# Shaping a minibinder against a HotDog ACOT-type domain

The target is a bacterial HotDog ACOT-type domain-containing protein.

Target sequence: MNRQEPTLRVMPMPRDTNRYGTVFGGVILSYLDIAGALEARKTAPLNYVTVAMNKVEFHQPVFVGDQVSFYTKTIRKGKTSITIEVIVEASRYDNPEEIVQVTSAEIIYVAVDENREPVVIGG

Starting minibinder: GEMTPAELARRAKELAYELANADWGEKFMIGFEMYEILEKLKDTEELKREAEAHGMDAEDEDFAAFEVYKAQKDQANYEKFLAFIKALEKALQ

This is the structural model for those sequences.
């Protein structure tokens, strides 16, 4: 049961959707990546580059006007790498009490310096 | 299914070739499967030997993340990674 505030909350724009108002999966993937990096920065305020993401399956569509929330949790921490779990929920525009899980992902980041070389995360 | 080490290495080689032409989103999916394979093979003597032969540190807890990241960083690292994967596949066959 997730009682935390989301790391990221967005309302998709019409330009992020096809002609039927369904948000493109690539847009959601971009927000997943951003939310994960924000979570990683809680451990240490470093620059994180995305290395890998597990198979992302969209279980529910997202429509324009939906409130989309990204809940994040650090699930593994190595010396220079960090793995973030992201859960994505949509609250429907016309029925905000209808909350559906859109997708989930595990994202692996590596912390890097200004030369894009790995650095120790610490924290 | 549970794949044998030989099957995992063959799959890793397929993924390494796919990585070369992957778009931004595909790179992440390929990278994760590659990461999982390397983690499953990390304790094999074959991987440790081939990693050392290619200038990689298989004893590093971040080995899989490190090498997948570097393979995406530039062509030289990609070619080194591909050479390592091909040698690993051969060693496990």
């Amino acid at each position: 049961m997730n009682r935390q505030e989301p790391t990221l909350r967005v309302m998709p724009m019409p330009r992020d959707t096809n002609r039927y108002g369904t948000v493109f999966g690539g847009v959601i993937l971009s927000y997943l990546d951003i939310a994960g990096a924000l979570e990683a920065r809680k451990t240490a305020p470093l620059n994180y580059v995305t290395v890998a993401m597990n198979k992302v399956e969209f279980h529910q569509p997202v429509f324009v006007g939906d409130q989309v929330s990204f809940y994040t949790k650090t699930i593994r921490k190595g010396k220079t790498s960090i793995t973030i779990e992201v859960i994505v929920e949509a609250s429907r525009y016309d029925n905000p009490e209808e909350i559906v899980q859109v997708t989930s992902a595990e994202i692996i980041y590596v912390a890097v310096d200004e030369n894009r070389e790995p650095v120790v995360i610490g924290g | 299914g549970e794949m044998t080490p030989a099957e995992l290495a063959r799959r890793a080689k397929e993924l390494a070739y796919e990585l070369a032409n992957a778009d931004w989103g595909e790179k992440f999916m390929i990278g994760f499967e590659m990461y999982e394979i390397l983690e499953k093979l990390k304790d094999t003597e074959e991987l440790k030997r081939e990693a050392e032969a290619h200038g990689m540190d298989a004893e590093d807890e971040d080995f899989a993340a490190f090498e997948v990241y570097k393979a995406q960083k530039d062509q030289a690292n990609y070619e080194k990674f591909l050479a390592f994967i091909k040698a690993l596949e051969k060693a496990l066959q």

All structures and outcomes described here are computed predictions that have not been checked by experiment.

## Two binder helices and the Asp62 loop

The first mutant carries K27A, a substitution predicted to reduce affinity relative to the starting design, which is our reference until a mutant beats it. The binder's Lys27 sits in helix 2 and has no lasting contact with the target, yet with alanine there the binder cannot be placed reliably. The contacts do not explain the loss.

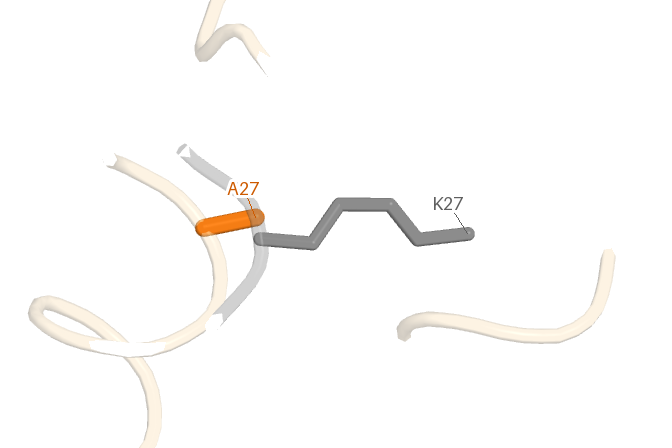
K27A, with the old side chain in gray and the new one in orange; target residues, blue in close-ups, are too distant to appear here. The close-ups each come from a single predicted structure, whose polar contacts are dashed; the discussion ignores those that don't recur across predictions.

A65Y is predicted to be unfavorable for binding. Ala65, in the binder's helix 4, only grazes the target's Val51, Ser81, Ile108 and Val110, and the tyrosine mutant has no well-defined bound position. Such light contact can look like an invitation to add bulk, but the space is probably too tight for an aromatic ring.

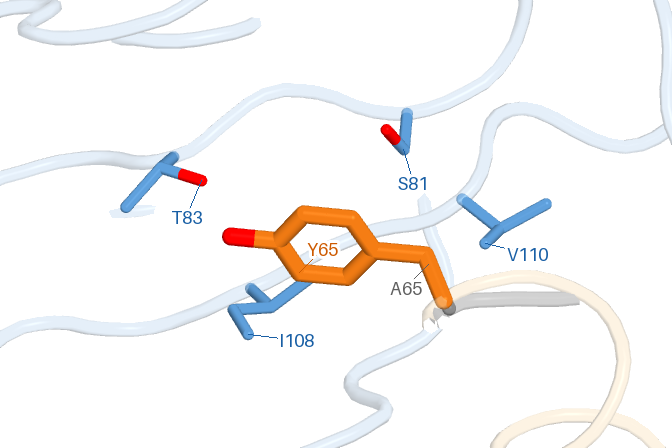
A65Y, overlaid on the reference pose beside the target's Ser81, Thr83, Ile108 and Val110.

The double change D62S/Y69E seems to diminish modelled affinity. In the reference, the binder's loop residue Asp62 hydrogen bonds to the target's Lys79, Thr80 and Ser81. Tyr69, in helix 4, lies against the target's Val49, Val51, Val112 and Pro118 and bonds to the backbone of Arg116. With both replaced, no dependable complex emerges, and this mutant cannot tell us how the blame divides.

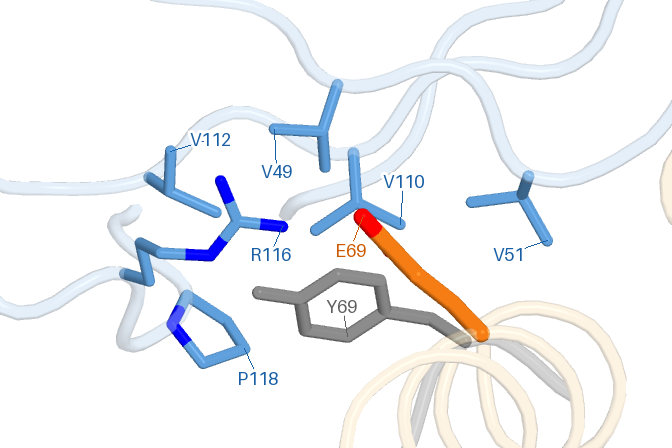
The Y69E change of D62S/Y69E, overlaid on the reference pose near the target's Val49, Val51, Val112, Arg116 and Pro118.

Predicted binding after D62K is reduced. The binder's Asp62 rests against the target's Gly78 and Lys79, hydrogen bonding to the backbone of Lys79 and Thr80 and to the side chains of Thr80 and Ser81. A carboxylate suits this cluster of donors. Lysine is longer, positive and unable to accept those bonds, which may be why the mutant's placement becomes uncertain.

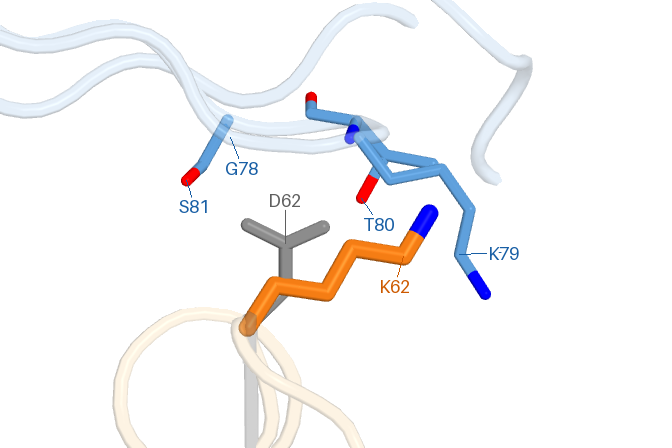
D62K, overlaid on the reference pose beside the target's Gly78, Lys79, Thr80 and Ser81.

The D62N substitution is expected to reduce affinity for the target. Asparagine has nearly the shape of aspartate, but it drops the charge and trades one acceptor oxygen for a donor group. Even this leaves the binding mode unresolved, suggesting that the target's loop needs the carboxylate itself, beyond a polar group of similar size.

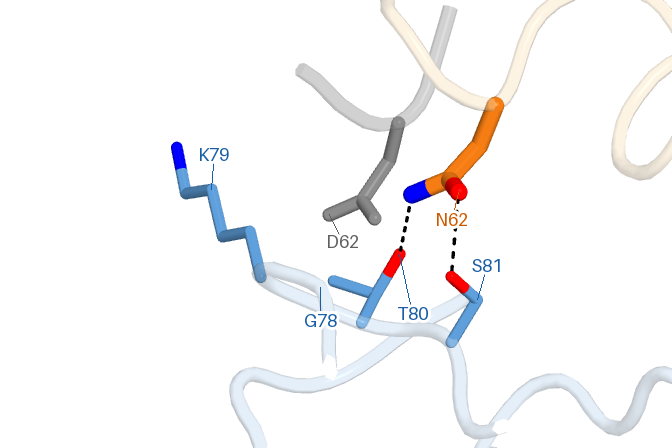
D62N beside the target's Gly78, Lys79, Thr80 and Ser81.

## Helix 4 and its surroundings

V68S is computed to be unfavorable for binding. The binder's Val68 makes a nonpolar contact from helix 4 to Val51 on a target strand, and the serine mutant finds no convincing fit. A small hydroxyl side chain would cover less of that valine and be costly to bury without a partner.

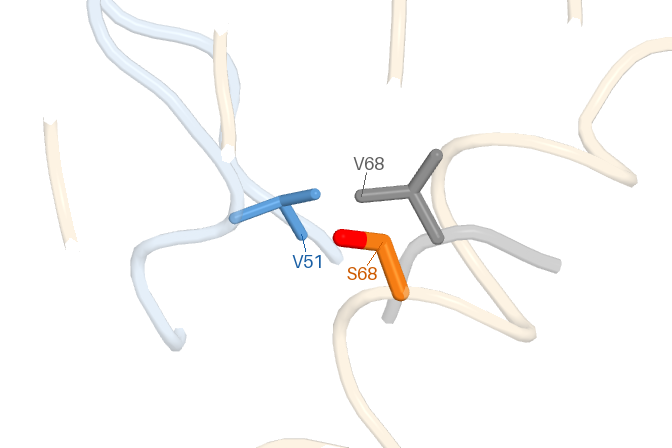
V68S next to the target's Val51.

A76E seems to leave predicted affinity intact. Position 76 lies in the binder's helix 5, where neither alanine nor glutamate keeps up any contact with the target, so the added charge presumably faces solvent. The change is not carried forward.

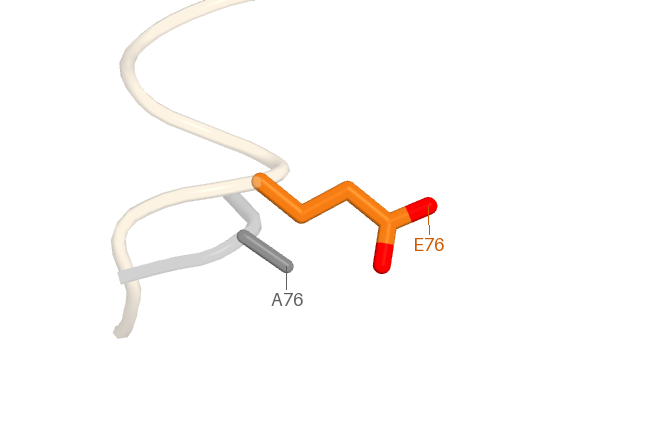
A76E, with no target residue near enough to be drawn.

Modelled binding after K73V is about unchanged. The binder's Lys73, in helix 4, forms a salt bridge with the target's Glu117 and a hydrogen bond to the backbone of Arg116. Valine makes neither. The binder's Tyr69 also loses its contacts with the target's Val112 and Arg116, and its Met29 leaves the target's Lys55. Exposed polar bonds often add little because water competes for them, though that does not fully explain such tolerance. The starting design remains the reference.

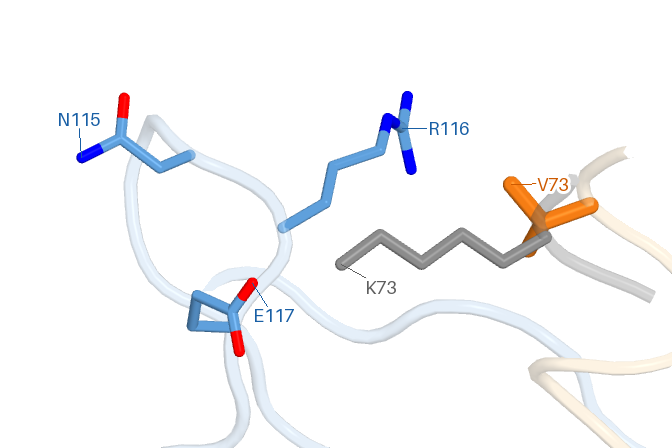
K73V beside the target's Asn115, Arg116 and Glu117.

The F32I/Y69W substitutions together reduce predicted affinity. The binder's Phe32, in helix 2, spreads across the target's Ala52, Met53, Asn54, Glu106 and Ile108, while Tyr69 covers the valine-rich patch. The mutant has no trustworthy bound arrangement. Isoleucine may cover too little, tryptophan may take too much room, or both, but the effects cannot be separated here.

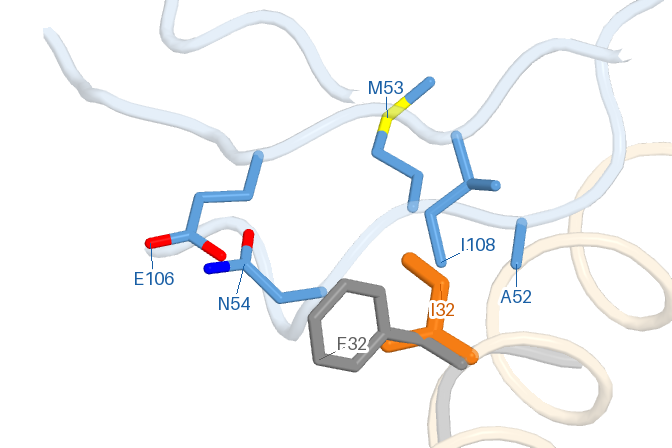
The F32I change of F32I/Y69W, overlaid on the reference pose near the target's Ala52, Met53, Asn54, Glu106 and Ile108.

Y69E on its own is predicted to be unfavorable for binding. It removes the ring that covers the target's Val49, Val51, Val112 and Pro118, along with the hydroxyl that reaches the Arg116 backbone, and the binder's position becomes unclear. A negative charge is probably a poor match for this greasy patch. The change is therefore damaging even without D62S.

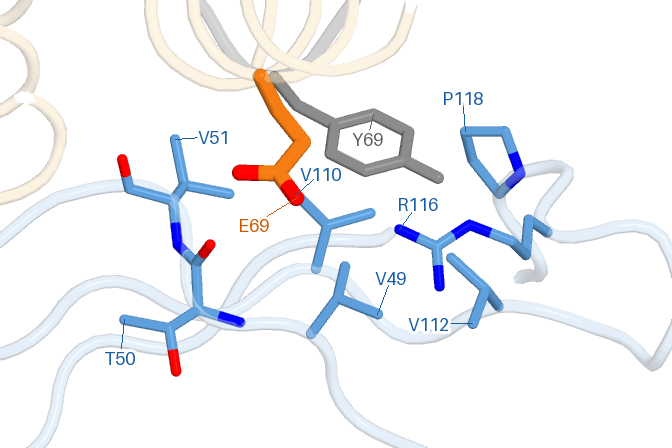
Y69E, overlaid on the reference pose near the target's Val49, Val51, Val110, Val112, Arg116 and Pro118.

V68I seems to enhance computed affinity. Isoleucine touches the target's Val51 just as valine does, and gains no new partner. Its extra carbon plausibly fills the same nonpolar contact more completely, consistent with serine's poor showing here. The V68I mutant becomes the reference.

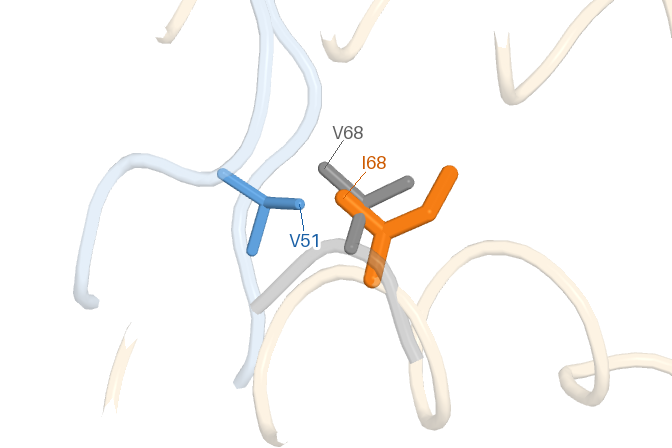
V68I next to the target's Val51.

## Helix 2 and the target's strands

Predicted binding after D23G is improved. Position 23 is in the binder's loop leading into helix 2, and neither aspartate nor glycine steadily touches the target, so the contacts offer no explanation. Glycine might ease the turn into the helix, or losing the charge might help. The reference now carries D23G/V68I.

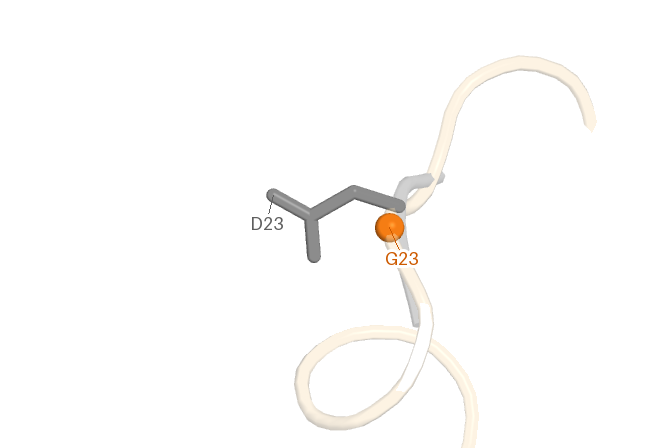
D23G, with no target residue near enough to be drawn.

The A65M substitution is predicted to reduce affinity sharply. Alanine at this helix 4 position just brushes the target's strand residues Val51, Ser81, Ile108 and Val110, whereas methionine leaves the complex without a reliable structure. A flexible side chain and a rigid ring have now both fared badly, which suggests that the helix lies too close to the strands to admit either.

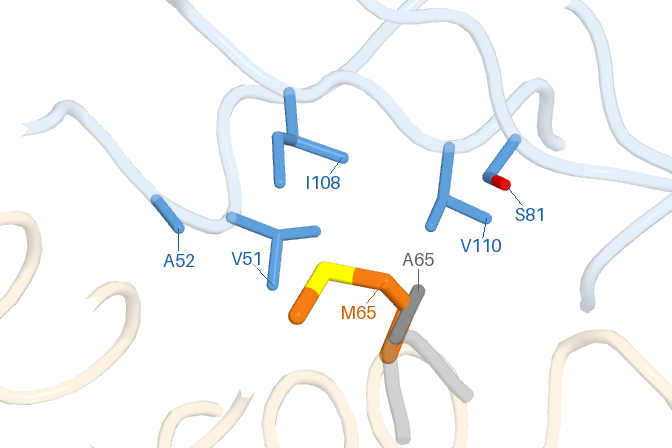
A65M among the target's Val51, Ala52, Ser81, Ile108 and Val110.

F32H is unfavorable for modelled binding. Histidine keeps the phenylalanine's contacts with the target's Ala52, Met53, Asn54 and Ile108, and swaps packing against Glu106 for a hydrogen bond to it. Meanwhile, the binder's Glu36 ends up close to that same target glutamate. The new bond probably fails to pay for burying a more polar ring and bringing two negative charges together.

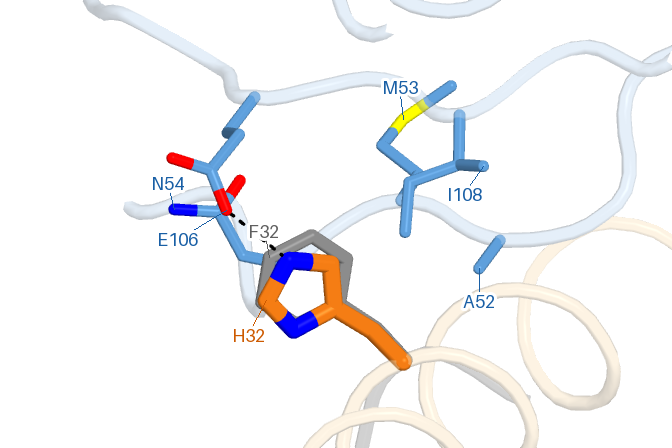
F32H among the target's Ala52, Met53, Asn54, Glu106 and Ile108.

Y35F seems to diminish predicted affinity. In the current reference, the binder's Tyr35 in helix 2 leans on the target's Ile108 and hydrogen bonds to Arg76. Phenylalanine preserves the Ile108 contact but has no hydroxyl to offer the arginine, making the lost bond the likely cause.

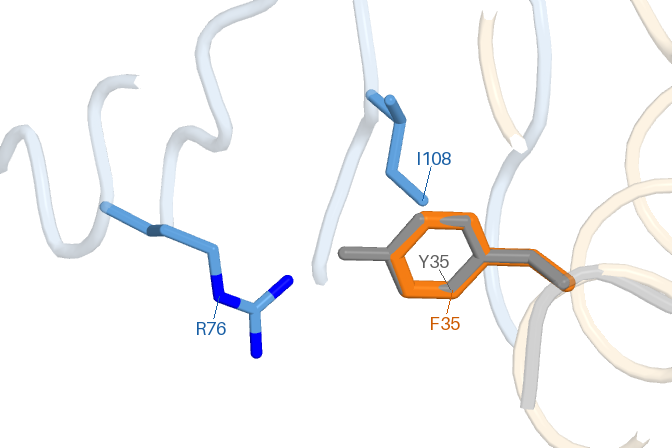
Y35F beside the target's Arg76 and Ile108.

Computed binding after F28H is reduced. The binder's Phe28, also in helix 2, lies along the target's Thr50, Val51, Ala52 and Met53, with a hydrogen bond between its backbone and that of Met53. Histidine retains most of this but trades packing on Val51 for a bond to its backbone. As at position 32, a nonpolar ring appears to be worth more than an extra hydrogen bond.

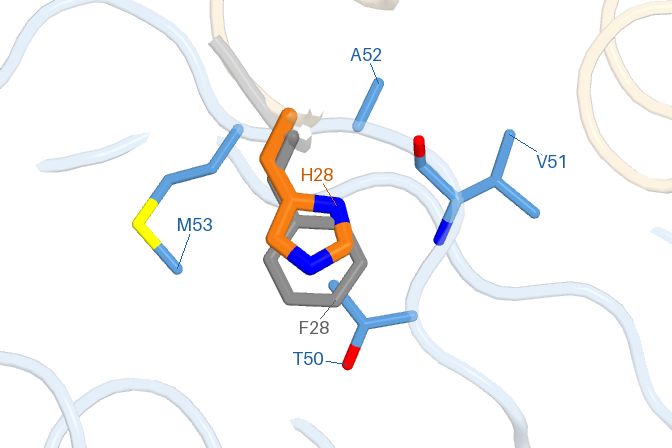
F28H along the target's Thr50, Val51, Ala52 and Met53.

## Helix 4 opposite the target's Val51 and Pro118

The I68A substitution is expected to reduce affinity greatly. The binder's Ile68 reaches the target's Val51, but with only a methyl group there the binder no longer settles into a clear position. Since alanine is nonpolar, this points to lost bulk as the problem, and the same may partly account for serine's result.

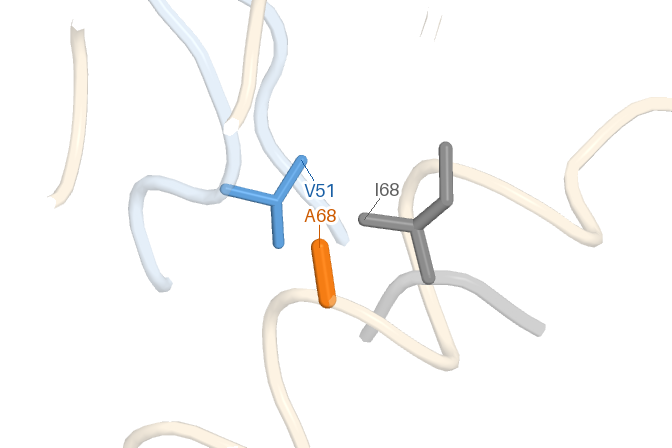
I68A next to the target's Val51.

I68L is predicted to be favorable for binding. Leucine keeps the contact with the target's Val51, and the binder's neighboring Tyr69 gains one with the target's Val110. Leucine and isoleucine are the same size but branch at different points, so the benefit may come from shape, or from leucine's greater preference for helices. The reference becomes D23G/V68L, written relative to the start.

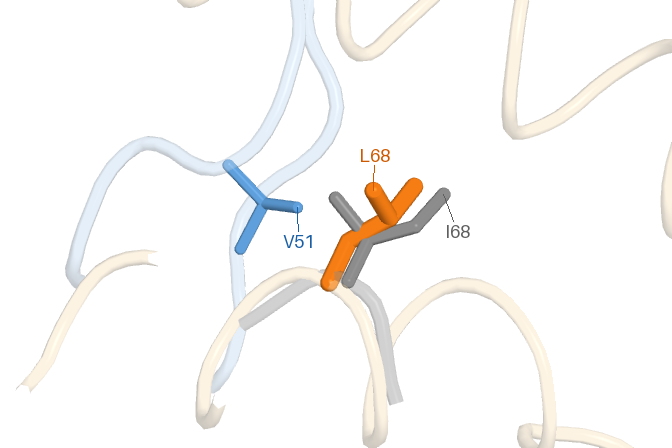
I68L next to the target's Val51.

F66I/K70R, a pair of changes in helix 4, seems to enhance modelled affinity. The binder's Ile66 meets the target's Pro118 as phenylalanine does, and Arg70 skims the target's Glu117 and Pro118, where lysine has no persistent contact. Elsewhere, the binder's Met29 gains packing against Val56, its Asp62 shifts its packing from Lys79 to Ser81, and its Leu68 loses the Val51 contact. This looks like a small reseating on the target, for which neither change can be credited alone. Both are kept.

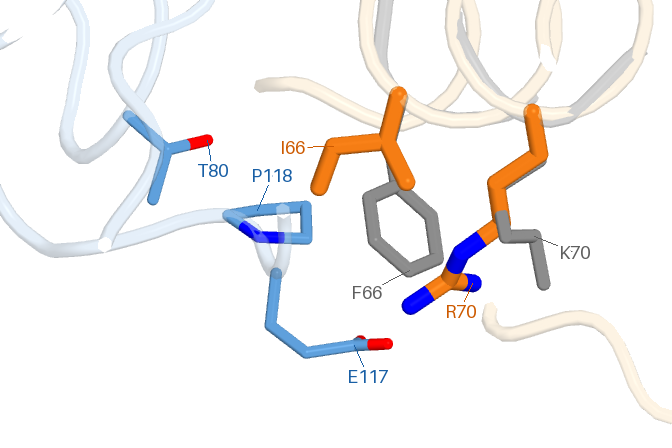
F66I/K70R beside the target's Thr80, Glu117 and Pro118.

## The whole interface

The best design in the series carries D23G/F66I/V68L/K70R. It is predicted to bind far better than the start, and its interface is modelled with confidence.

Final sequence: GEMTPAELARRAKELAYELANAGWGEKFMIGFEMYEILEKLKDTEELKREAEAHGMDAEDEDFAAIELYRAQKDQANYEKFLAFIKALEKALQ

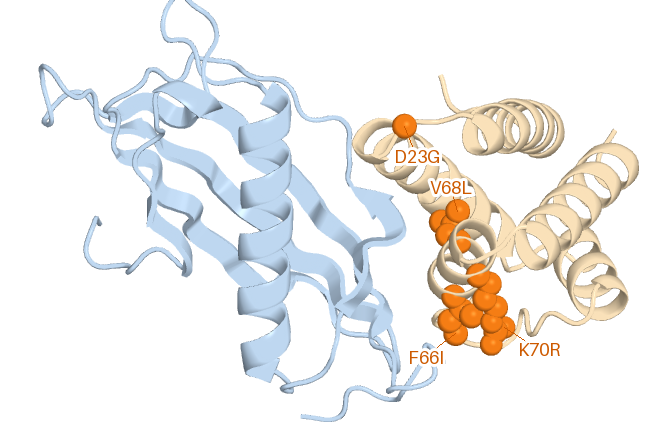
The final complex, with the target in pale blue, the binder in pale orange and the side chains that differ from the start as orange spheres.

## What this target wants from a binder

The predictions favor aromatic cover over the target's strands. That means phenylalanine at binder positions 28 and 32, tyrosine at 35, where the hydroxyl can reach the target's Arg76, and tyrosine at 69 over the valine-rich patch. The binder's Trp24 and Met29 extend the final interface to the target's Leu29, and its Gln72 bonds to the target's Val51 backbone, though none of these binder residues is varied here.

The main polar anchor appears to be the binder's Asp62, which bonds to the target's Lys79, Thr80 and Ser81 and, in the final design, forms a salt bridge with Arg76. By contrast, the salt bridge from the binder's Lys73 looks dispensable.

Along helix 4, the predictions prefer a small alanine at 65 and a larger aliphatic residue at 68, with leucine ahead of isoleucine and isoleucine ahead of valine. Ile66 and Arg70 are favored as a pair. Gly23 and Lys27 are also preferred in the binder, despite making no steady contact with the target.

The changes to avoid, by these predictions, are bulk at binder position 65, small side chains at 68, loss of the carboxylate at 62 or the hydroxyl at 35, glutamate at 69, and histidine at 28 or 32, even when it adds a hydrogen bond.